A binder for this site on a DUF4440 domain-containing protein from Streptomyces faces a mixed chemical problem. The surface spans helix, strand and loop, and its hydrophobic side chains lie among glutamates, so covering the nonpolar parts means approaching charged groups that are costly to remove from water. The binder here is a nanobody of 126 residues, altered in steps, with each variant compared against the best so far, called the working design. All structures and effects come from computing and comparing modelled complexes, and none is measured.

Target sequence: MAGSRPERAGPRGSFARFSDRPGRPRSEHAMTAIGEDLNHQVLARAELAVSAFNSGDVATLDRLFAVDAISVQEDGSVLSGPERTKGRAEVLALGPVMTARVLECYVTSDTALLVVDWSIEVDTAEGGPERHSGTALDVLRRRGDDWLYVIDNPYGTQI

Starting nanobody: QVQLVESGGALVQPGGSLRLSCAASGFTFSILAMRWYRQAPGKEREWVAAINSVFNSETYEDSVKGRFTISRDDARNTVYLQMNSLKPEDTAVYYCAAVAANSDYDNGNYETYTHWGQGTQVTVSS

The two are predicted to dock like this:
Amino acid sequence: MAGSRPERAGPRGSFARFSDRPGRPRSEHAMTAIGEDLNHQVLARAELAVSAFNSGDVATLDRLFAVDAISVQEDGSVLSGPERTKGRAEVLALGPVMTARVLECYVTSDTALLVVDWSIEVDTAEGGPERHSGTALDVLRRRGDDWLYVIDNPYGTQI
Amino acid sequence: QVQLVESGGALVQPGGSLRLSCAASGFTFSILAMRWYRQAPGKEREWVAAINSVFNSETYEDSVKGRFTISRDDARNTVYLQMNSLKPEDTAVYYCAAVAANSDYDNGNYETYTHWGQGTQVTVSS
């Protein structure tokens, strides 16, 4: 363990490497104990979202989204409100299994941007799984101790 | 009452083409996916192709890729299976299936059920 978090003892892990330079913060160096805590909170939300998705737990998944959240569709159209939640339930009704990896996580005091590499398998029985994948650009907003998705954009910059 | 009615099965020579249709009626709630299956005599039913309205995608079993095409016509509420370059091993009863909601959306949940058609016979004789 040779991370940027010297006060953590024992099994310390970090994907980030810190570089300490006077007067010029870097993403690794600019992370404080508070910033790392917020980063872990956001990452925990992403993990919970995948877990809820994979278990078909629509209620938990919906609670991770702000009431004014939008979902960007593959064709670029936008769903909101009851149509967004209905669309989500339709996806989950097919019994999909997602694997996801957070590529990048940028967090301020009240806003986060996630870049997520994801894939979904839908079992079509006997013929092998239907597969979909993409790179998501998701935005979360902090509300108290919670982080809520406000923009669900599973295809990112694709058109 | 929910119905799926297949048609278009026929006797055809090897190398020939055939188009199957599956007309859906009586569905009150969303149809999430439409699939084709086939069952040869003495064999288990096997998946052939699917069109998934949620992911706007078509998928195929490996042995039919490049030969079969699934499509839908929303105006007629009908799904098709275009079968080209038919082989004797494509001989089977072909079934249409629909994965559909069985109730209205409630508290973020659908109940779903797979509905089956009666089947249509395709025979490819050498």
């Amino acid at each position: 363990m040779a991370g940027s978090r010297p006060e953590r003892a024992g099994p310390r892990g970090s994907f980030a490497r810190f570089s300490d330079r006077p007067g010029r913060p870097r993403s690794e160096h600019a992370m404080t104990a508070i910033g790392e805590d917020l980063n872990h909170q956001v990452l925990a939300r992403a993990e919970l979202a995948v877990s809820a998705f994979n278990s078909g737990d629509v209620a938990t998944l919906d609670r991770l989204f702000a009431v004014d959240a939008i979902s960007v569709q593959e064709d670029g159209s936008v769903l909101s409100g009851p149509e967004r939640t209905k669309g989500r339930a339709e996806v989950l009704a097919l019994g999909p299994v997602m694997t996801a990896r957070v590529l990048e996580c940028y967090v301020t005091s009240d806003t986060a941007l996630l870049v997520v590499d994801w894939s979904i398998e839908v079992d079509t029985a006997e013929g092998g799984p239907e597969r979909h994948s993409g790179t998501a650009l998701d935005v979360l907003r902090r509300r108290g101790d919670d982080w809520l998705y406000v923009i669900d954009n599973p295809y990112g910059t694709q058109i | 009452q929910v119905q799926l009615v297949e048609s278009g099965g026929a006797l055809v020579q090897p190398g020939g083409s055939l188009r199957l249709s599956c007309a859906a009626s009586g569905f009150t709630f969303s149809i999430l996916a439409m699939r084709w299956y086939r069952q040869a005599p003495g064999k288990e039913r096997e998946w052939v192709a699917a069109i998934n309205s949620v992911f706007n995608s078509e998928t195929y079993e490996d042995s039919v890729k490049g030969r079969f095409t699934i499509s839908r016509d929303d105006a007629r509420n009908t799904v098709y299976l275009q079968m080209n370059s038919l082989k004797p091993e494509d001989t089977a009863v072909y079934y249409c299936a629909a994965v559909a909601a069985n109730s209205d959306y409630d508290n973020g949940n659908y109940e779903t059920y797979t509905h089956w058609g009666q089947g249509t016979q395709v025979t490819v004789s050498s």

Numbering is sequential along each chain and follows no antibody scheme. At the outset, binder L32 in CDR1 and V54 and F55 in CDR2 gather around target L94, while binder N52 and S57 hydrogen bond to target E130. CDR3 lies along the target helix that carries A89 and A93.

## Step 1: R35H/T112M

R35H/T112M is expected to weaken the complex with the target. In the starting design, binder R35 in CDR1 rests against target T124, and binder T112 in CDR3 against target A93. Histidine has less reach than arginine, and methionine needs more room than threonine, so either swap could spoil the fit. The variant cannot be placed reliably enough to tell, and neither swap is kept.

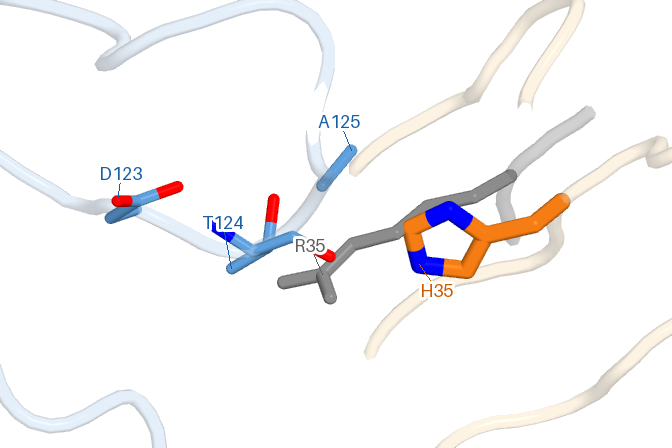
R35H near target D123, T124 and A125, with the old side chain gray, the new one orange and target residues blue. These views use one predicted model apiece and draw its polar contacts as dashes; some don't hold up in repeat predictions, and the text doesn't count them.

## Step 2: N52T

Under N52T, the predicted affinity moves sharply downward. Binder N52 in CDR2 hydrogen bonds to target E130, and with threonine there the model finds no convincing arrangement for the complex. Threonine is also polar, but its shorter, branched side chain probably cannot put a donor where the amide does. The working design retains asparagine.

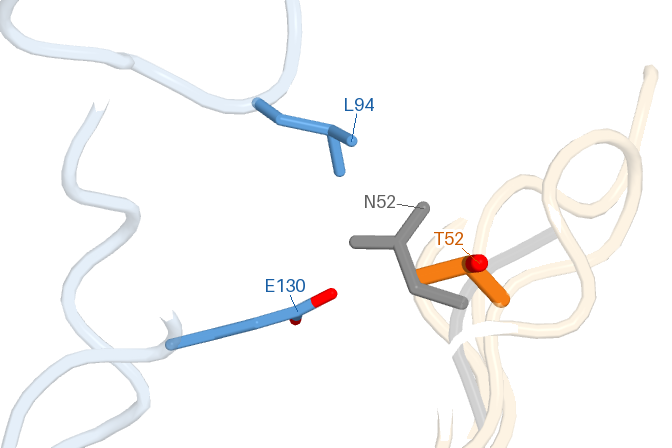
N52T, with the variant laid onto the earlier pose, beside target L94 and E130.

## Step 3: T59K/D106E

The computed binding outcome for T59K/D106E, relative to the working design, is a gain. Binder T59 in CDR2 simply leans on target E130. Lysine retains that contact and extends to the target loop, hydrogen bonding to T124 and the backbone of E126 and G128 while lying against G127. The pose shifts, binder R35 gains a salt bridge with target E126, and binder Y110 leaves target E90.

A long side chain ending in an ammonium group suits the exposed carbonyls of a loop. Binder position 106 in CDR3 has no lasting contact before or after, so lysine is the likelier contributor, though the pairing cannot establish this. Both swaps are carried forward.

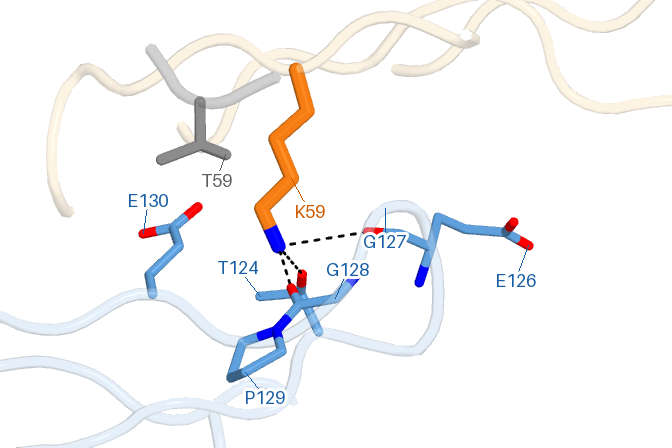
T59K alongside target T124, E126, G127, G128 and E130.

## Step 4: V54I/K59T

By the model's reckoning, the V54I/K59T variant is a weaker binder than the working design. Isoleucine at binder position 54 meets target E90, V91 and L94 just as valine does. Threonine at 59, however, gives up the loop hydrogen bonds and only grazes target E130, and in the shifted pose binder R35 loses its salt bridge. The loss plausibly comes from releasing the loop, and the pair is set aside.

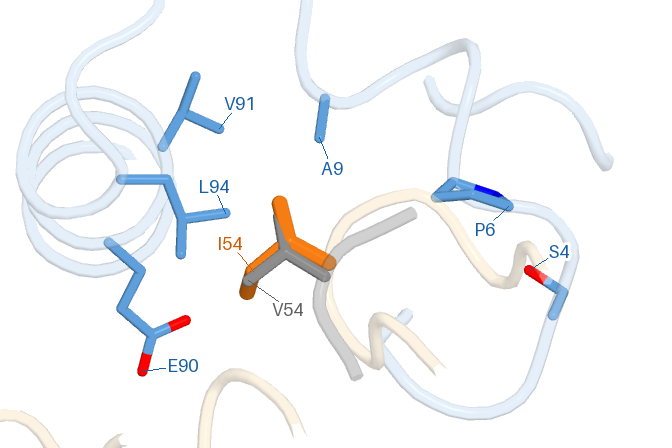
V54I near target E90, V91 and L94.

## Step 5: Y110V

The Y110V variant's predicted affinity probably stays level with that of the working design. Binder Y110 in CDR3 covers target A89 and A93, whereas valine reaches only A93. Elsewhere, binder S30 gains a hydrogen bond to target K86, while the binder's R35 salt bridge and some K59 hydrogen bonds disappear. The contacts do not explain why this costs so little. With no advantage to valine, tyrosine stays.

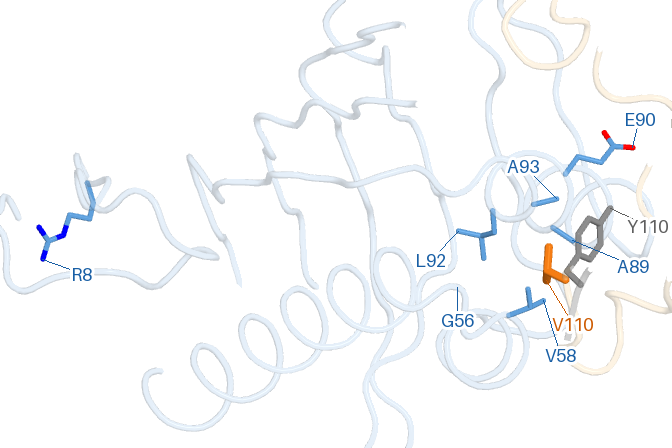
Y110V among target V58, A89, L92 and A93.

## Step 6: V99R/A101L

What V99R/A101L produces in the model is tighter binding. Both positions lie in the binder's CDR3, where V99 has no consistent partner and A101 only brushes target A93. Arginine now hydrogen bonds to the backbone of target A93, and leucine settles against target A89, although binder F55 loses touch with target I120. Longer side chains seem to suit this stretch of helix, whose small alanines leave room for approach. Either swap or both may be responsible, and both join the working design.

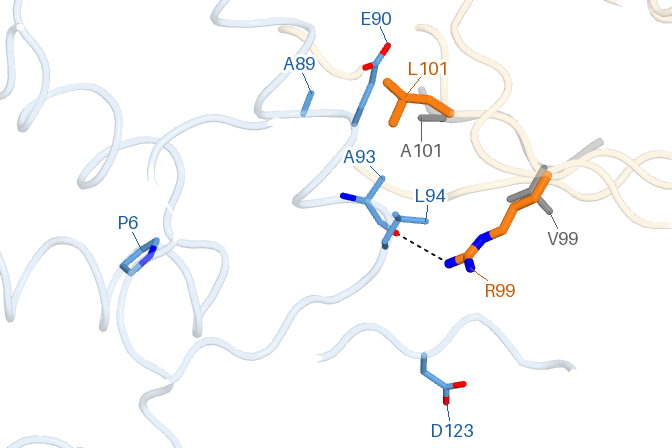
V99R and A101L near target A89, E90, A93 and L94.

## Step 7: F55L/S57L

F55L/S57L is expected to weaken the complex severely. Binder F55 spans target L94, V122 and H132, and binder S57 hydrogen bonds to target E130. Leucine supplies neither a flat ring nor a hydroxyl, so the pair may undermine both packing and polar recognition in CDR2. The variant has no dependable pose in which to check this, and it is discarded.

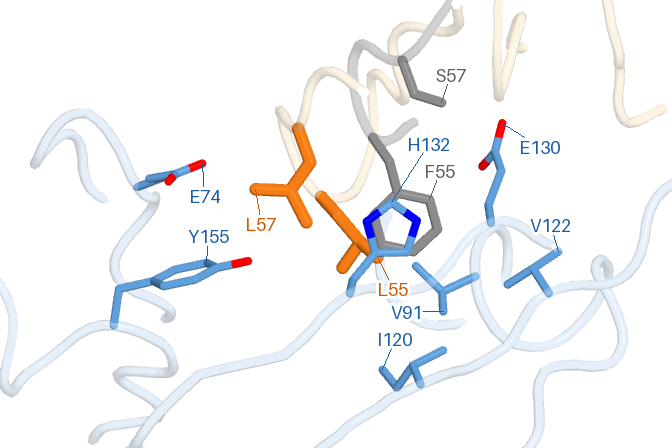
F55L and S57L beside target I120, V122, E130 and H132.

## Step 8: S30D/F55N

Under S30D/F55N, the modelled affinity falls steeply. Binder S30 in CDR1 hydrogen bonds to target E90, so aspartate would bring like charges together. Asparagine at binder position 55 would put a small polar group against the nonpolar target L94 and V122. Both are plausible penalties, but the variant's placement is uncertain. The working design is unchanged.

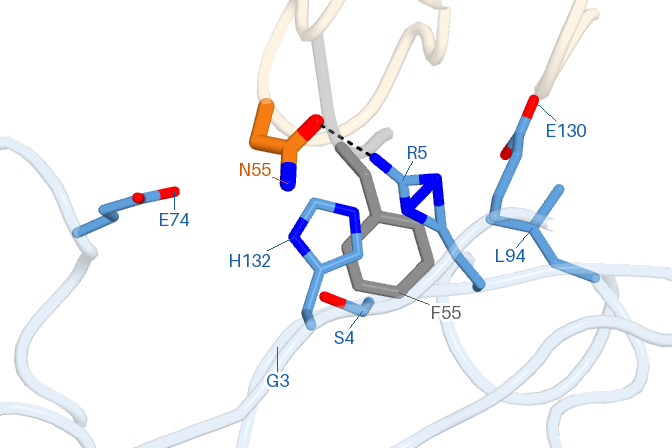
F55N near target L94, E130 and H132.

## Step 9: T112Y

The predicted outcome for T112Y, set against the working design, is a large loss. Binder T112 by now makes only glancing contact with target A93, yet tyrosine here leaves the complex without a well-defined pose. A light contact need not mean spare room: the ring may crowd the target helix or disturb CDR3 itself, a reading that also fits the methionine in step 1. Threonine is retained.

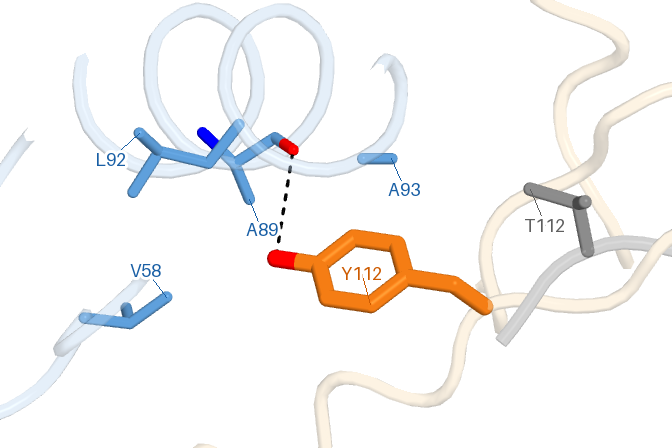
T112Y near target V58, A89, L92 and A93.

## Step 10: L32R/F55Y

As the model has it, L32R/F55Y is a far weaker binder than the working design. Binder L32 lies against target E90 and L94, sharing the latter with binder F55. Arginine might pair with the glutamate, but it also brings charge into a hydrophobic cluster, while tyrosine adds a hydroxyl that needs space and a partner. No trustworthy pose emerges, and neither swap is adopted.

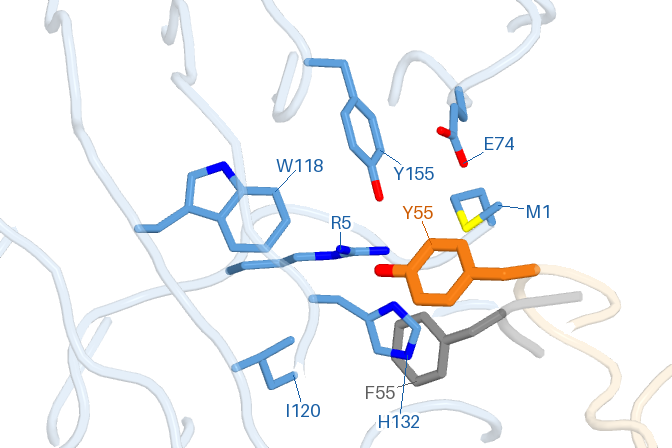
F55Y, with the variant superposed on the earlier pose, near target E74, I120, H132 and Y155.

## Step 11: L32Y/F55Y

The computed affinity of L32Y/F55Y probably sinks far below that of the working design. The binder's packing around target L94 again gives way to an unresolved complex, this time without any added charge. Tyrosine may be too bulky at binder position 32, or the F55Y shared with step 10 may account for both results. The binder keeps L32 and F55.

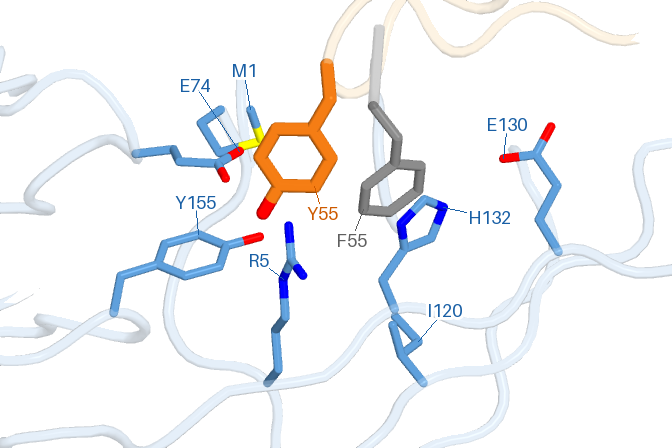
F55Y, with this variant laid onto the earlier pose, beside target I120, E130 and H132.

## Step 12: A33I

What A33I yields, by prediction, is tighter binding to the target. Alanine at this CDR1 position makes no sustained contact, whereas isoleucine touches both target L94 and T124. The larger nonpolar side chain probably fills a gap between the target's helix and loop, extending the hydrophobic cluster with no polar group to bury. The swap is made alone, so the gain belongs to it, and it enters the working design.

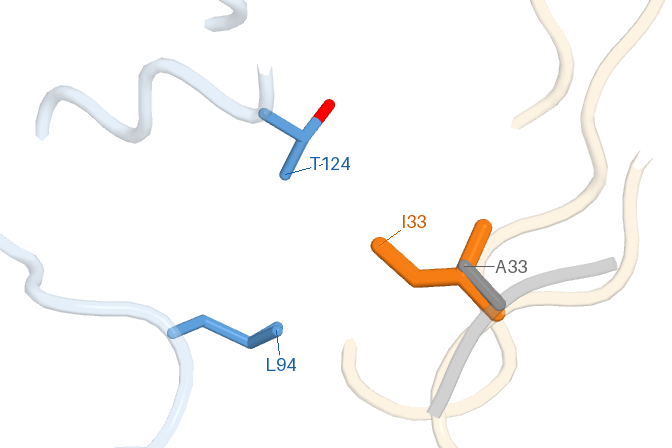
A33I with target L94 and T124.

## Step 13: S53L/K59T

S53L/K59T is expected to leave the complex much weaker. Binder S53 in CDR2 has no regular target contact, while binder K59 hydrogen bonds to target T124, E126 and G128. Threonine probably falls short of that loop, as in step 4, and leucine may add strain within CDR2. The variant cannot be positioned with confidence and is dropped.

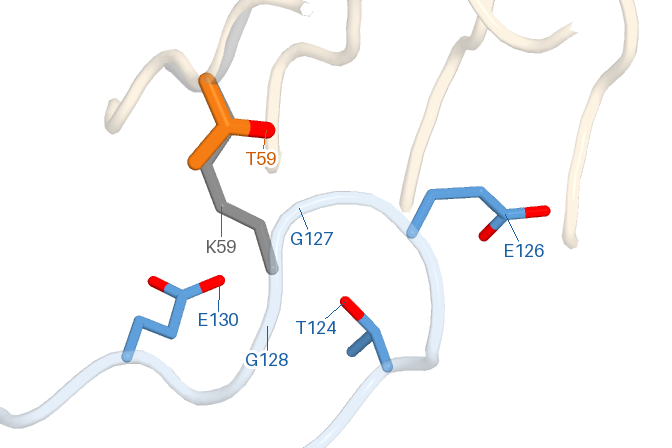
K59T, with the variant overlaid on the earlier pose, near target T124, E126, G127 and G128.

## Step 14: V54R/K59H

With V54R/K59H, the predicted affinity moves a long way down. Binder V54 fits against target E90, V91 and L94, a largely nonpolar spot that may not accommodate arginine despite the nearby acid. Histidine at binder position 59 is shorter than lysine and mostly neutral, so it is unlikely to hold the target loop in the same way. No reliable pose separates these explanations, and both swaps are left behind.

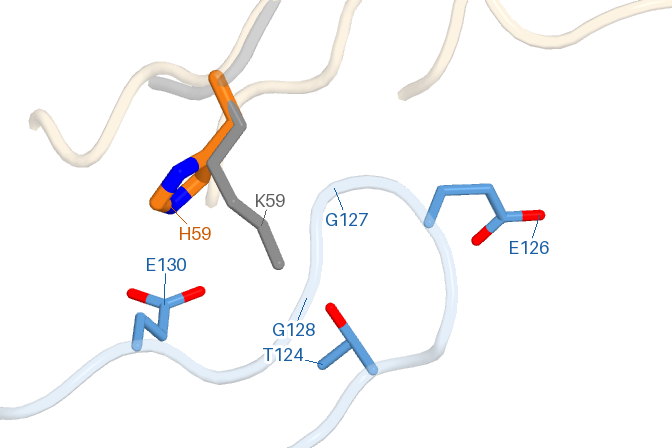
K59H, with the variant set onto the earlier pose, beside target T124, E126, G128 and E130.

## Step 15: F55L

For F55L alone, the modelled outcome is a large loss against the working design. Leucine still touches target L94, V122 and H132, but the pose shifts, breaking the hydrogen bond from binder N52 to target E130 and the salt bridge from binder R35 to target E126. The ring's shape apparently seats the binder so that polar contacts elsewhere can form, which hydrophobicity alone does not ensure. This swap could also suffice to explain step 7. Phenylalanine stays.

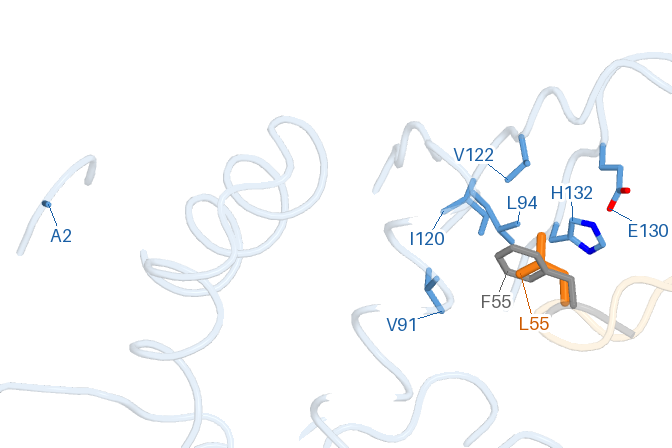
F55L among target L94, V122, E130 and H132.

## Step 16: F55S/Y105I

By the model's estimate, F55S/Y105I binds far more weakly than the working design. Serine at binder position 55 holds none of the ring's contacts. Binder Y105 in CDR3 lies on target K86 and A89, but its replacement meets target H40, L43, A44 and E47 in a different pose altogether. Those new contacts probably reflect loss of the original binding mode more than any preference of isoleucine. Neither swap is kept.

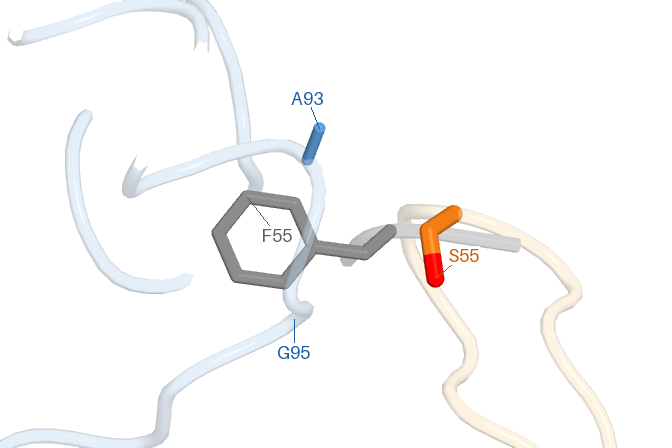
F55S, with the old binder laid onto the new pose, near target A93 and G95.

## Step 17: V54I/R99V

The predicted affinity of V54I/R99V probably remains on a par with the working design's. Binder I54 again preserves the contacts with target E90, V91 and L94. Valine at binder position 99 gives up the hydrogen bond to the backbone of target A93, and binder R35 loses its salt bridge. This suggests that R99 is dispensable and that L101 may matter more in step 6, although I54 could be masking a loss. The working design stands.

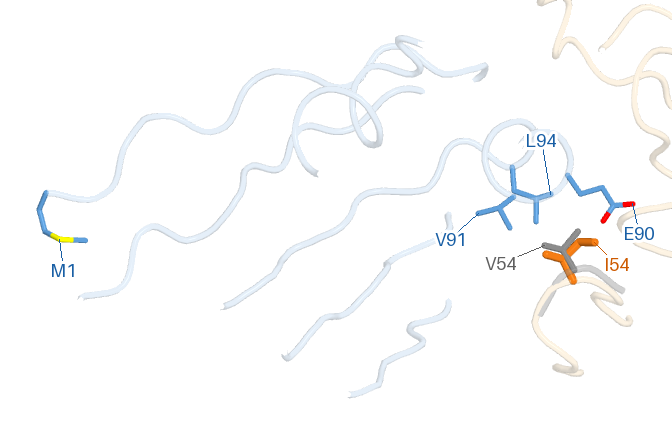
V54I beside target E90, V91 and L94.

## The resulting design and the target's preferences

The best design overall carries A33I/T59K/V99R/A101L/D106E. It is predicted to bind far better than the starting nanobody, and its interface is modelled with confidence.

Final sequence: QVQLVESGGALVQPGGSLRLSCAASGFTFSILIMRWYRQAPGKEREWVAAINSVFNSEKYEDSVKGRFTISRDDARNTVYLQMNSLKPEDTAVYYCAARALNSDYENGNYETYTHWGQGTQVTVSS

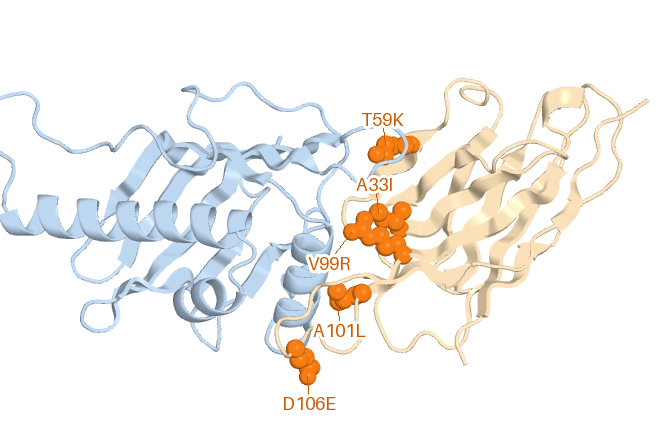
The whole final complex, with the target pale blue, the binder pale orange and the side chains that differ from the start as orange spheres.

The predictions favor a closely fitted hydrophobic cluster around target L94, built from binder L32, I33, V54 and F55. Single swaps support isoleucine over alanine at 33 and phenylalanine over leucine at 55, while position 54 appears to accept valine or isoleucine. Around this cluster they favor hydrogen bond donors with enough reach: binder N52 and S57 for target E130, S30 for target E90, and the long cationic K59 and R35 for the target loop from T124 to G128. The binder's framework residues Y37 and W47 also meet that loop. Along the target helix, CDR3 supplies nonpolar and aromatic cover through L101, Y105 and Y110, with apparent latitude at 99 and 110.

The predictions argue most directly against losing the binder's F55 ring, shortening N52 to threonine or placing tyrosine at 112. On the less certain evidence of paired swaps, they also disfavor a shorter residue at binder position 59, added charge or polarity in the hydrophobic cluster, and an acid facing target E90.